# Nanobody design against a TIGR02391 family protein

Target, a TIGR02391 family protein: MLPKALLHPVIVEKALVSFTRGEYDTAVFQAFKQVEIAVREAGGYSDKDFGMPLARKAFDPKKGPLSDMDIPEGEREGLQSLVAGALGSYKNPHSHRSVTIEDPTDAVEMIMLASHILRIVDSRLSKDVGTSPASTI

Starting nanobody (VHH): QLQLQESGPGLVKPSETLSLTCTVSGGSGSISRGGWGWIRQPPGKGLEWIGHIYGSGNTYYEPSLENRVTISVDTSKNQFSLKLSSVTAADTAVYYCARILFSGEVDHRGQGTLVTVSS

Structure prediction before any mutation:
């Protein structure tokens, strides 16, 4: 069910095994853990930066290193809220409300969101003029 | 415009350590952001990923080279480096430094430098 060919390679590496074992909570958590790591590394932050505050400063509409200044400020604010909310909802170990993910369709939808955010992070790193002409290795 | 430039000796003796430095300049080229890696192309062969490092210091290496490879970052000089120990003729290649995305795609690459391992 999970469309491996459409997923960001980090998601395939880190979440696919748990998903195929039916460990959907683990798969979703691993996917958003990788989102957090990518945001941290792409923004130039340290291990002291995590969770929703990390996403808020990385995507800050005025000065965030991952914010695209070529788009309207309202949309930059929207993306900041989206990424912060995704980490808060799906990666937050402090949630006192634990909901078991039993339906594989729900897990797929959440994992696809994580994959999409990872592709945004890559696009912000490569936002210099021109697309890289070739993949290597 | 982001620019990457390799530097280091072009000739290394067998059993010694190959050492290269990549200087990152231009554009928004802060080495503290994103991933920075080394790839090589041995004569007549395809490109081989050696490894990469993030500005945080976190490193990832090709498993077959892991025991011989060290990649380091110096944020104050905006540089990163490769050390490959115990070299043999099989390590002769053109070495490239690169900016590597989380997808594994290389979006910027240096011109490359030939390193020959020879007595």
């Amino acid at each position: 069910m999970l469309p491996k060919a459409l997923l960001h390679p980090v998601i395939v590496e880190k979440a696919l095994v748990s998903f195929t074992r039916g460990e959907y909570d683990t798969a979703v958590f691993q996917a958003f853990k990788q989102v957090e790591i990518a945001v941290r590394e792409a923004g130039g932050y340290s291990d002291k930066d995590f969770g929703m505050p990390l996403a808020r400063k990385a995507f800050d509409p005025k000065k965030g290193p991952l914010s695209d200044m070529d788009i309207p400020e309202g949309e930059r604010e929207g993306l900041q809220s989206l990424v912060a909310g995704a980490l808060g909802s799906y990666k937050n170990p402090h949630s006192h409300r634990s909901v078991t993910i039993e339906d594989p369709t729900d897990a797929v939808e959440m994992i696809m969101l994580a994959s999409h955010i990872l592709r945004i992070v890559d696009s912000r790193l490569s936002k210099d003029v021109g697309t890289s002409p070739a993949s290597t290795i | 415009q982001l620019q990457l430039q390799e530097s280091g000796p072009g000739l290394v003796k067998p059993s010694e350590t190959l050492s290269l430095t990549c200087t990152v300049s231009g554009g928004s080229g802060s080495i503290s952001r994103g991933g920075w890696g080394w790839i090589r192309q041995p004569p007549g062969k395809g490109l081989e990923w050696i490894g990469h490092i993030y500005g945080s210091g976190n490193t990832y290496y090709e498993p077959s080279l892991e025991n011989r490879v060290t990649i380091s970052v110096d944020t104050s000089k905006n540089q990163f480096s490769l050390k490959l120990s115990s070299v043999t003729a099989a390590d002769t290649a053109v070495y490239y430094c690169a900016r590597i995305l989380f997808s594994g795609e290389v979006d910027h690459r240096g011109q490359g430098t030939l390193v020959t391992v020879s007595s």

Numbering is sequential along each chain and follows no antibody scheme. All structures and outcomes are computed, and real binding may differ.

The site centres on two helical stretches of the target, A38 to G43 and V121 to S126, flanked by P9 and P65. The binder's CDR3 sets F102 against both stretches, while CDR1 reaches toward target P65 with R33. Binder G34, Y54, S56 and N58 gather around target E41.

## Step 1: N58→H

Swapping in N58→H is predicted to leave the nanobody an equally good binder. In CDR2, N58 hydrogen-bonds to target E41, whereas histidine bonds to target D47. One polar contact with a carboxylate replaces another, which may explain the even trade. The starting design remains the running best.

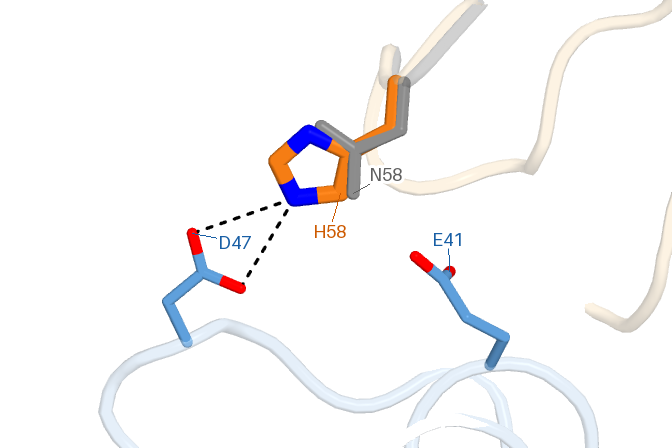
N58→H with target E41 and D47, showing the old side chain in gray, the new in orange and target residues in blue. Here and below, any dashes link polar atoms that lie close in one sampled model; the text counts only contacts that most of the models share.

## Step 2: F102→L/V106→H

If F102→L/V106→H is introduced into CDR3, binding is expected to weaken sharply. F102 lies against target A38, E41, V121, D122 and L125. Leucine keeps the backbone hydrogen bond to D122 but loses E41 and L125. The pose shifts, and binder R33 stops packing against target A42. V106 only grazes target A134, and histidine finds no steady partner. Leucine probably underfills the ring's space, though neither change is tested alone.

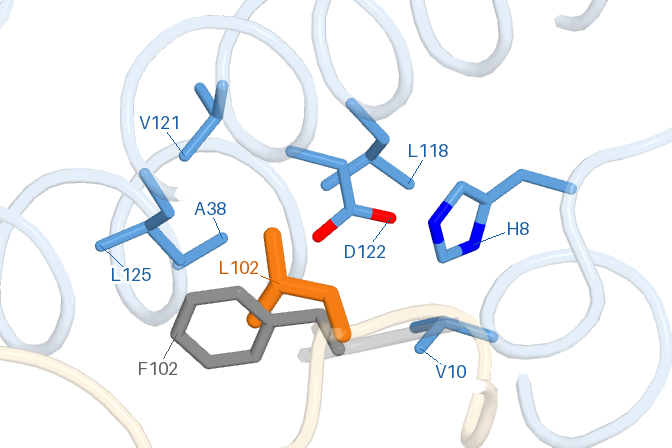
F102→L among target A38, V121, D122 and L125.

## Step 3: R33→I

In simulations of the complex, the R33→I variant is predicted to bind less favorably than the running best. This CDR1 arginine stretches along target A42, G43 and P65 and hydrogen-bonds to the backbone of A42 and P65. Isoleucine merely brushes the surface. Its shorter side chain cannot donate hydrogen bonds, a likely reason for the loss.

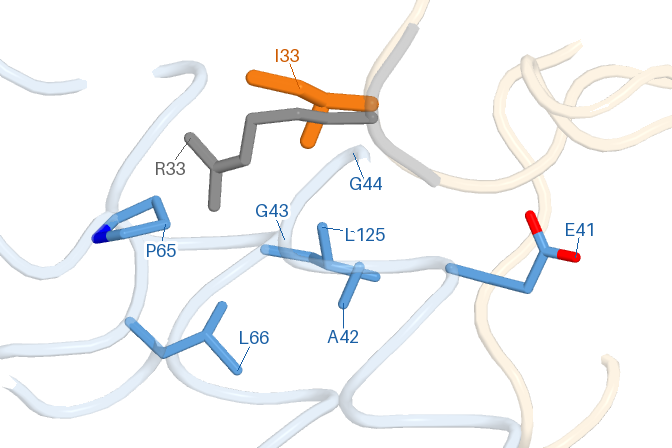
R33→I beside target A42, G43 and P65.

## Step 4: S103→M/D107→S

Swapping in S103→M/D107→S is predicted to make a stronger binder. In CDR3, methionine keeps the contact with target P9 and the backbone bond to D122, and adds packing against H8 and D122. S107 rests on target S126, as the aspartate does.

Elsewhere, binder L2 now meets target D128, binder R99 forms a salt bridge with it, and binder H108 reaches target S126. Removing a negative charge may ease the approach of D128, but this step cannot separate the two changes. Both carry forward in the new running best.

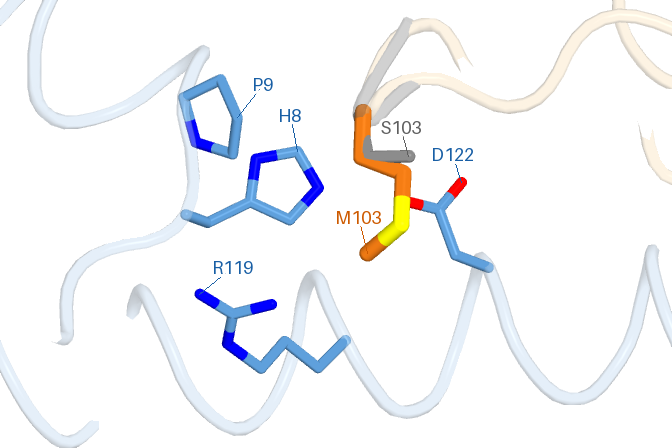
S103→M with target H8, P9 and D122.

## Step 5: S28→T/F102→L

With S28→T/F102→L introduced, predicted binding weakens greatly. In the running best, S28 in CDR1 hydrogen-bonds to target D128 through both backbone and side chain, and F102 bridges the helices. The variant has no reliable pose, so its contacts are unknown. Losing the ring is again a suspect, although threonine's extra methyl could also interfere.

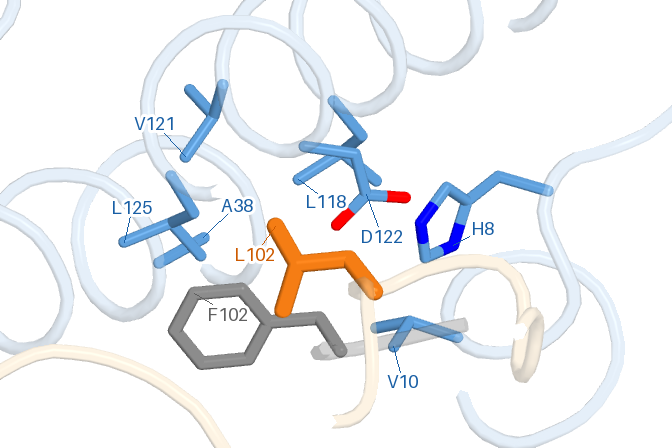
F102→L with target V10, A38, V121 and L125.

## Step 6: S32→Y/H108→Y

In simulations, the S32→Y/H108→Y variant is predicted to bind far less favorably than the running best. S32 in CDR1 lightly touches target E41 and G44, while H108 in CDR3 leans on target S126. The variant cannot be placed with confidence. Either tyrosine may be too bulky for its position.

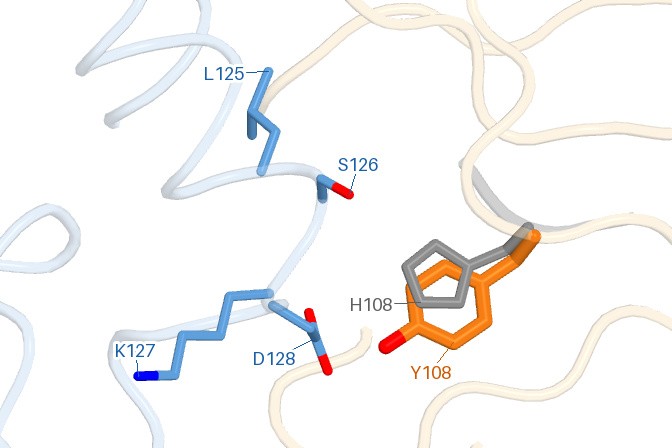
H108→Y near target S126 and D128, with the variant laid onto the earlier pose.

## Step 7: G29→R

Swapping in G29→R is expected to leave a much weaker binder. G29 in CDR1 has no steady target contact and the variant has no dependable pose, so contacts do not explain the result. Glycine may permit a loop shape that arginine disfavors.

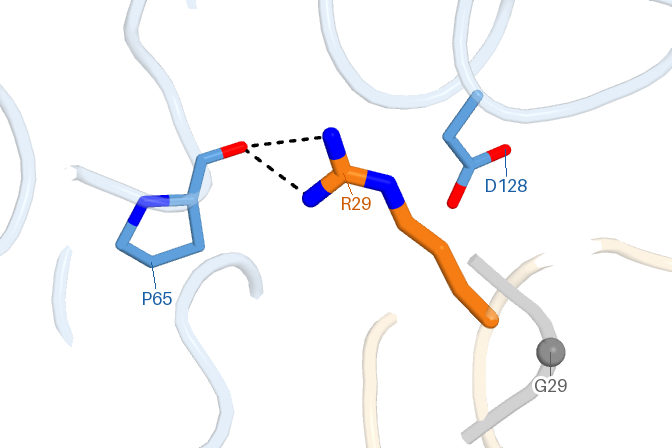
G29→R with target P65 and D128.

## Step 8: S28→N/S32→R

If S28→N/S32→R is introduced into CDR1, modelled binding falls steeply. N28 retains the backbone bond to target D128 but loses the side-chain bond, instead touching target G130 and bonding to its backbone. Binder L2 also loses D128. R32, like serine, only skims target E41 and G44, forming no salt bridge. A looser hold on D128 may contribute, though the arginine cannot be ruled out.

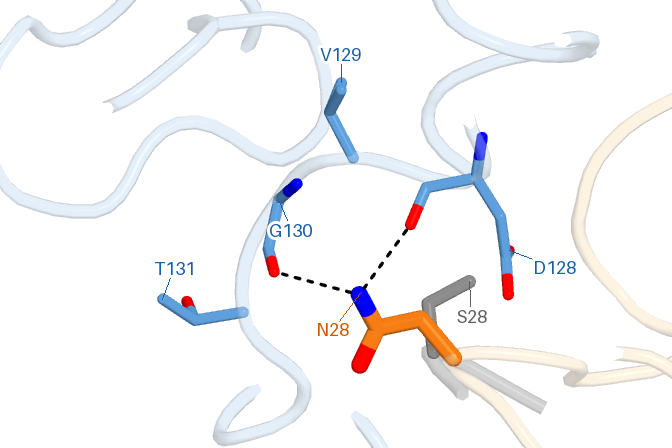
S28→N along target D128, V129, G130 and T131.

## Step 9: R33→W/R99→N

The R33→W/R99→N variant is computed to bind much less favorably than the running best. Before the change, R33 bonds to the target backbone at A42, P65 and V129. R99 in CDR3 bonds to the backbone of target L125 and pairs with D128. No trustworthy pose emerges afterwards. Neither replacement offers arginine's charge or flexible reach, so either could be responsible.

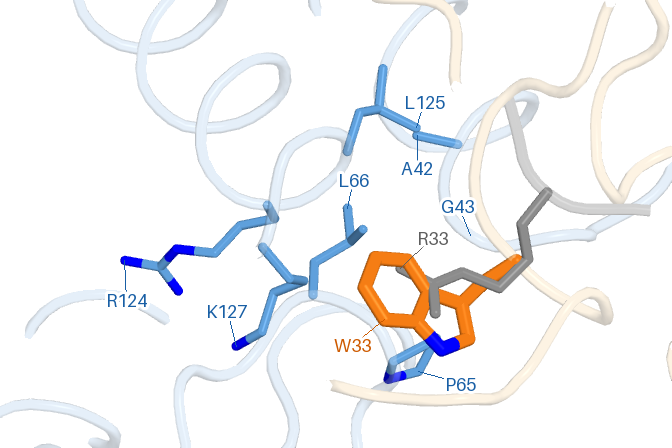
R33→W beside target A42, G43 and P65.

## Step 10: G34→N/M103→D

Swapping in G34→N/M103→D gives a far weaker predicted binder. G34 in CDR1 makes a backbone-to-backbone hydrogen bond with target E41, and M103 covers target H8, P9 and D122. The variant's placement is uncertain. A side chain at 34 could obstruct the close backbone approach, and aspartate at 103 could repel D122.

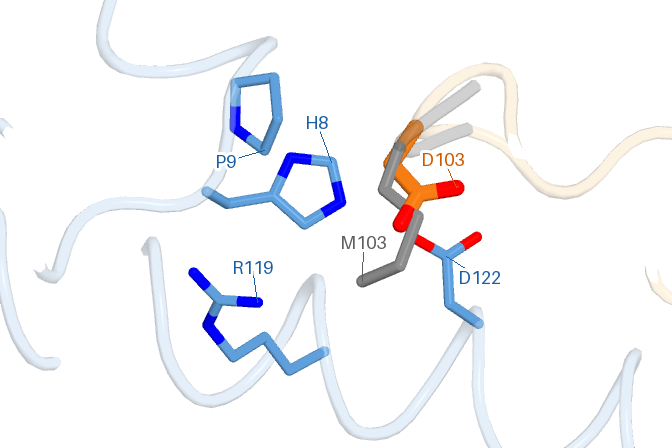
M103→D near target H8, P9 and D122, overlaid on the earlier pose.

## Step 11: G55→N/L101→T

If G55→N/L101→T is introduced, binding is predicted to weaken severely. G55 in CDR2 just reaches target E41, while L101 in CDR3 lies across target D122, L125 and S126. The new contacts cannot be assigned. Threonine offers less nonpolar surface for that helix, and asparagine may strain CDR2.

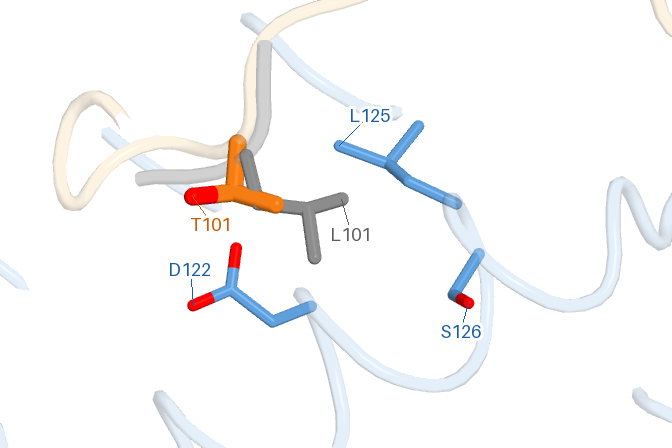
L101→T near target D122, L125 and S126, overlaid on the earlier pose.

## Step 12: S107→N

In simulations, the S107→N variant is predicted to bind far less favorably than the running best. Serine sits against target S126, and with asparagine the complex has no well-defined pose. Asparagine is neutral but about as large as aspartate, suggesting that size matters here, whatever charge contributes.

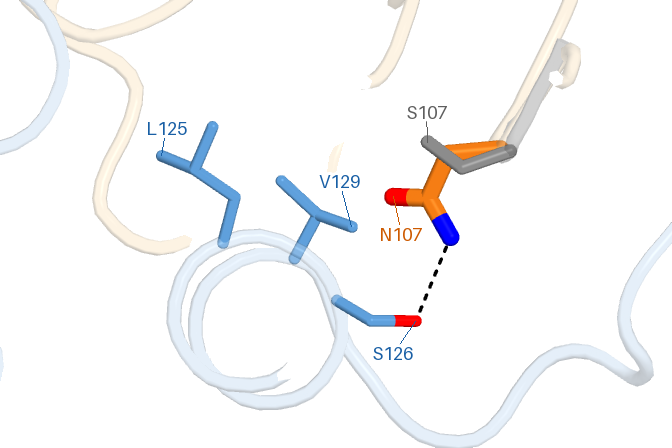
S107→N with target L125, S126 and V129.

## Step 13: Y54→F/S107→D

Swapping in Y54→F/S107→D is predicted to leave a much weaker binder. Y54 in CDR2 rests against target E41, and S107 against target S126, but the variant settles into no reliable arrangement. Restoring the larger, charged aspartate may undo the gains around target D128. Removing the tyrosine hydroxyl may also carry a cost.

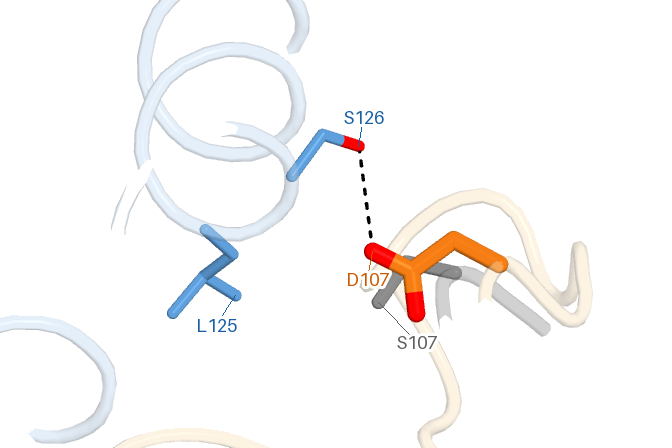
S107→D beside target L125 and S126.

## Step 14: S32→N/F102→L

With S32→N/F102→L introduced, computed binding drops sharply. S32 makes only glancing contact with target E41 and G44, whereas F102 engages both helices. The variant's pose is unresolved. Every variant carrying L102 has fared much worse, which points to the ring, although a second change is always present.

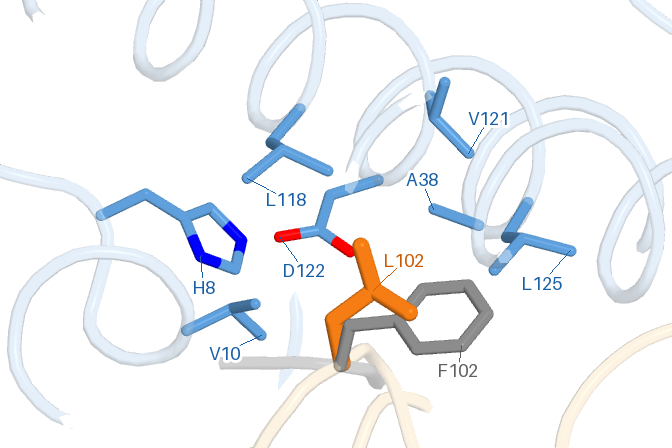
F102→L with target A38, L118, V121 and L125.

## Step 15: M103→S

In simulations, the M103→S variant is predicted to bind more favorably than the running best. Serine gives up packing against target H8 and D122 but keeps the P9 contact and the backbone bond to D122. Its neighbour F102 now also reaches target A42, so the smaller residue may let the ring seat better.

This becomes the running best. It differs from the start only by D107→S, implying that the gain in step 4 does not need methionine.

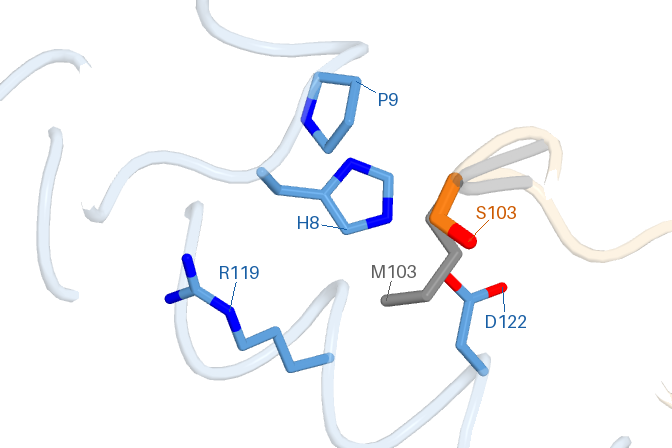
M103→S with target H8, P9 and D122.

## Step 16: R33→L/S103→Q

Swapping in R33→L/S103→Q is expected to make a far weaker binder. R33 lines target A42, G43 and P65, and S103 touches target P9. No convincing pose is found for their replacements. Leucine cannot reproduce arginine's hydrogen bond to the P65 backbone, and glutamine returns bulk beside binder F102. Either may matter.

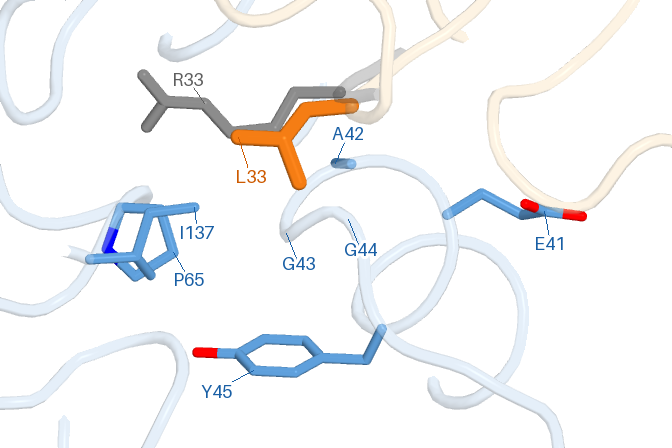
R33→L near target A42, G43 and P65, overlaid on the earlier pose.

## Step 17: G34→A/G55→S

If G34→A/G55→S is introduced, predicted binding weakens greatly. Both glycines lie by target E41, G34 bonding to its backbone and G55 grazing it. The variant has no secure placement. Even small side chains may crowd this spot or alter the loops, consistent with the asparagine variants in steps 10 and 11.

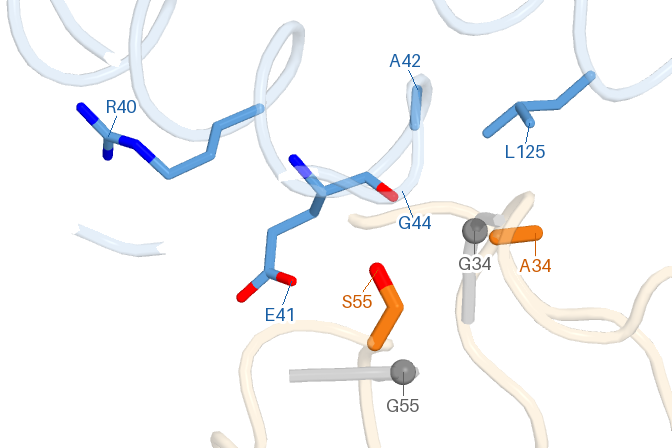
G34→A/G55→S near target R40, E41 and A42, overlaid on the earlier pose.

## Step 18: S28→G/R33→Y

The S28→G/R33→Y variant is expected to bind less favorably than the running best. G28 loses the hydrogen bonds to target D128 and only brushes T131. Y33 lies against target G43, G44 and P65, but lacks arginine's A42 contact and its bond to the P65 backbone. The ring's packing apparently does not make up for the bonds lost across both positions. Neither change is kept.

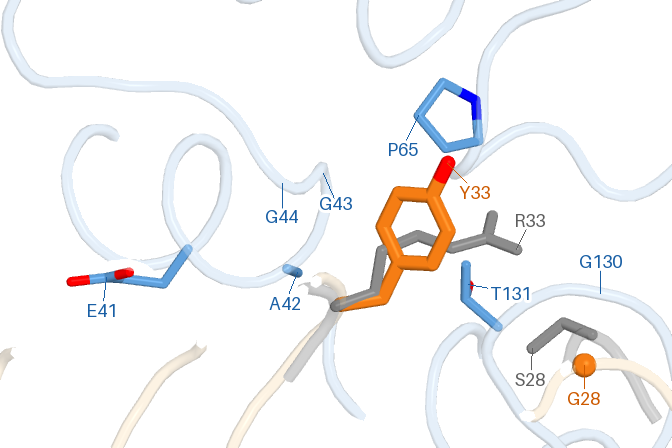
S28→G/R33→Y with target G43, G44, P65 and T131.

## The best design

The overall best comes from step 15: QLQLQESGPGLVKPSETLSLTCTVSGGSGSISRGGWGWIRQPPGKGLEWIGHIYGSGNTYYEPSLENRVTISVDTSKNQFSLKLSSVTAADTAVYYCARILFSGEVSHRGQGTLVTVSS

Its only net change is D107→S, yet it is predicted to bind far better than the start, with a confidently modelled interface.

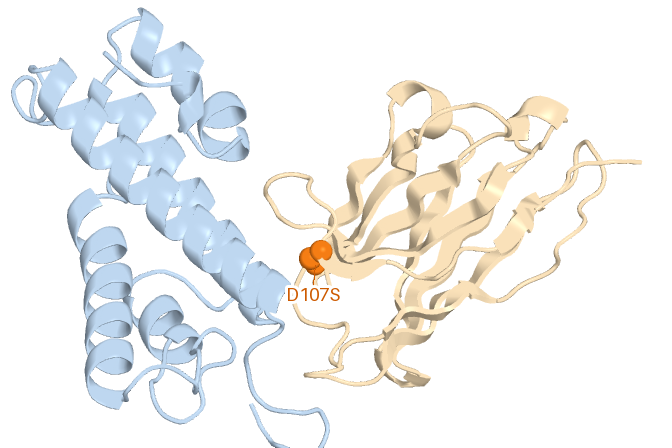
The final complex, with the target pale blue, the binder pale orange and the D107→S side chain as orange spheres.

## What this target wants

The predictions favor a nonpolar CDR3 centre, with L101 along target D122, L125 and S126, and an aromatic F102 spanning the helices. Nearby they favor small residues. Serine outperforms methionine at binder position 103 despite touching less, and outperforms aspartate and asparagine at 107.

Around this centre, they favor polar anchors. Binder R33 bonds to the target backbone at P65, while binder S28 and R99, supported by L2, hold target D128. Target E41 is met by binder G34, Y54, S56 and N58, with histidine tolerated at 58.

They disfavor replacing binder R33 with hydrophobic or aromatic residues, shrinking F102, enlarging S107, and adding side chains at G29, G34 or G55. The evidence is most direct at positions 29, 33, 58, 103 and 107, which are changed singly. The other preferences are inferred from paired changes or modelled contacts.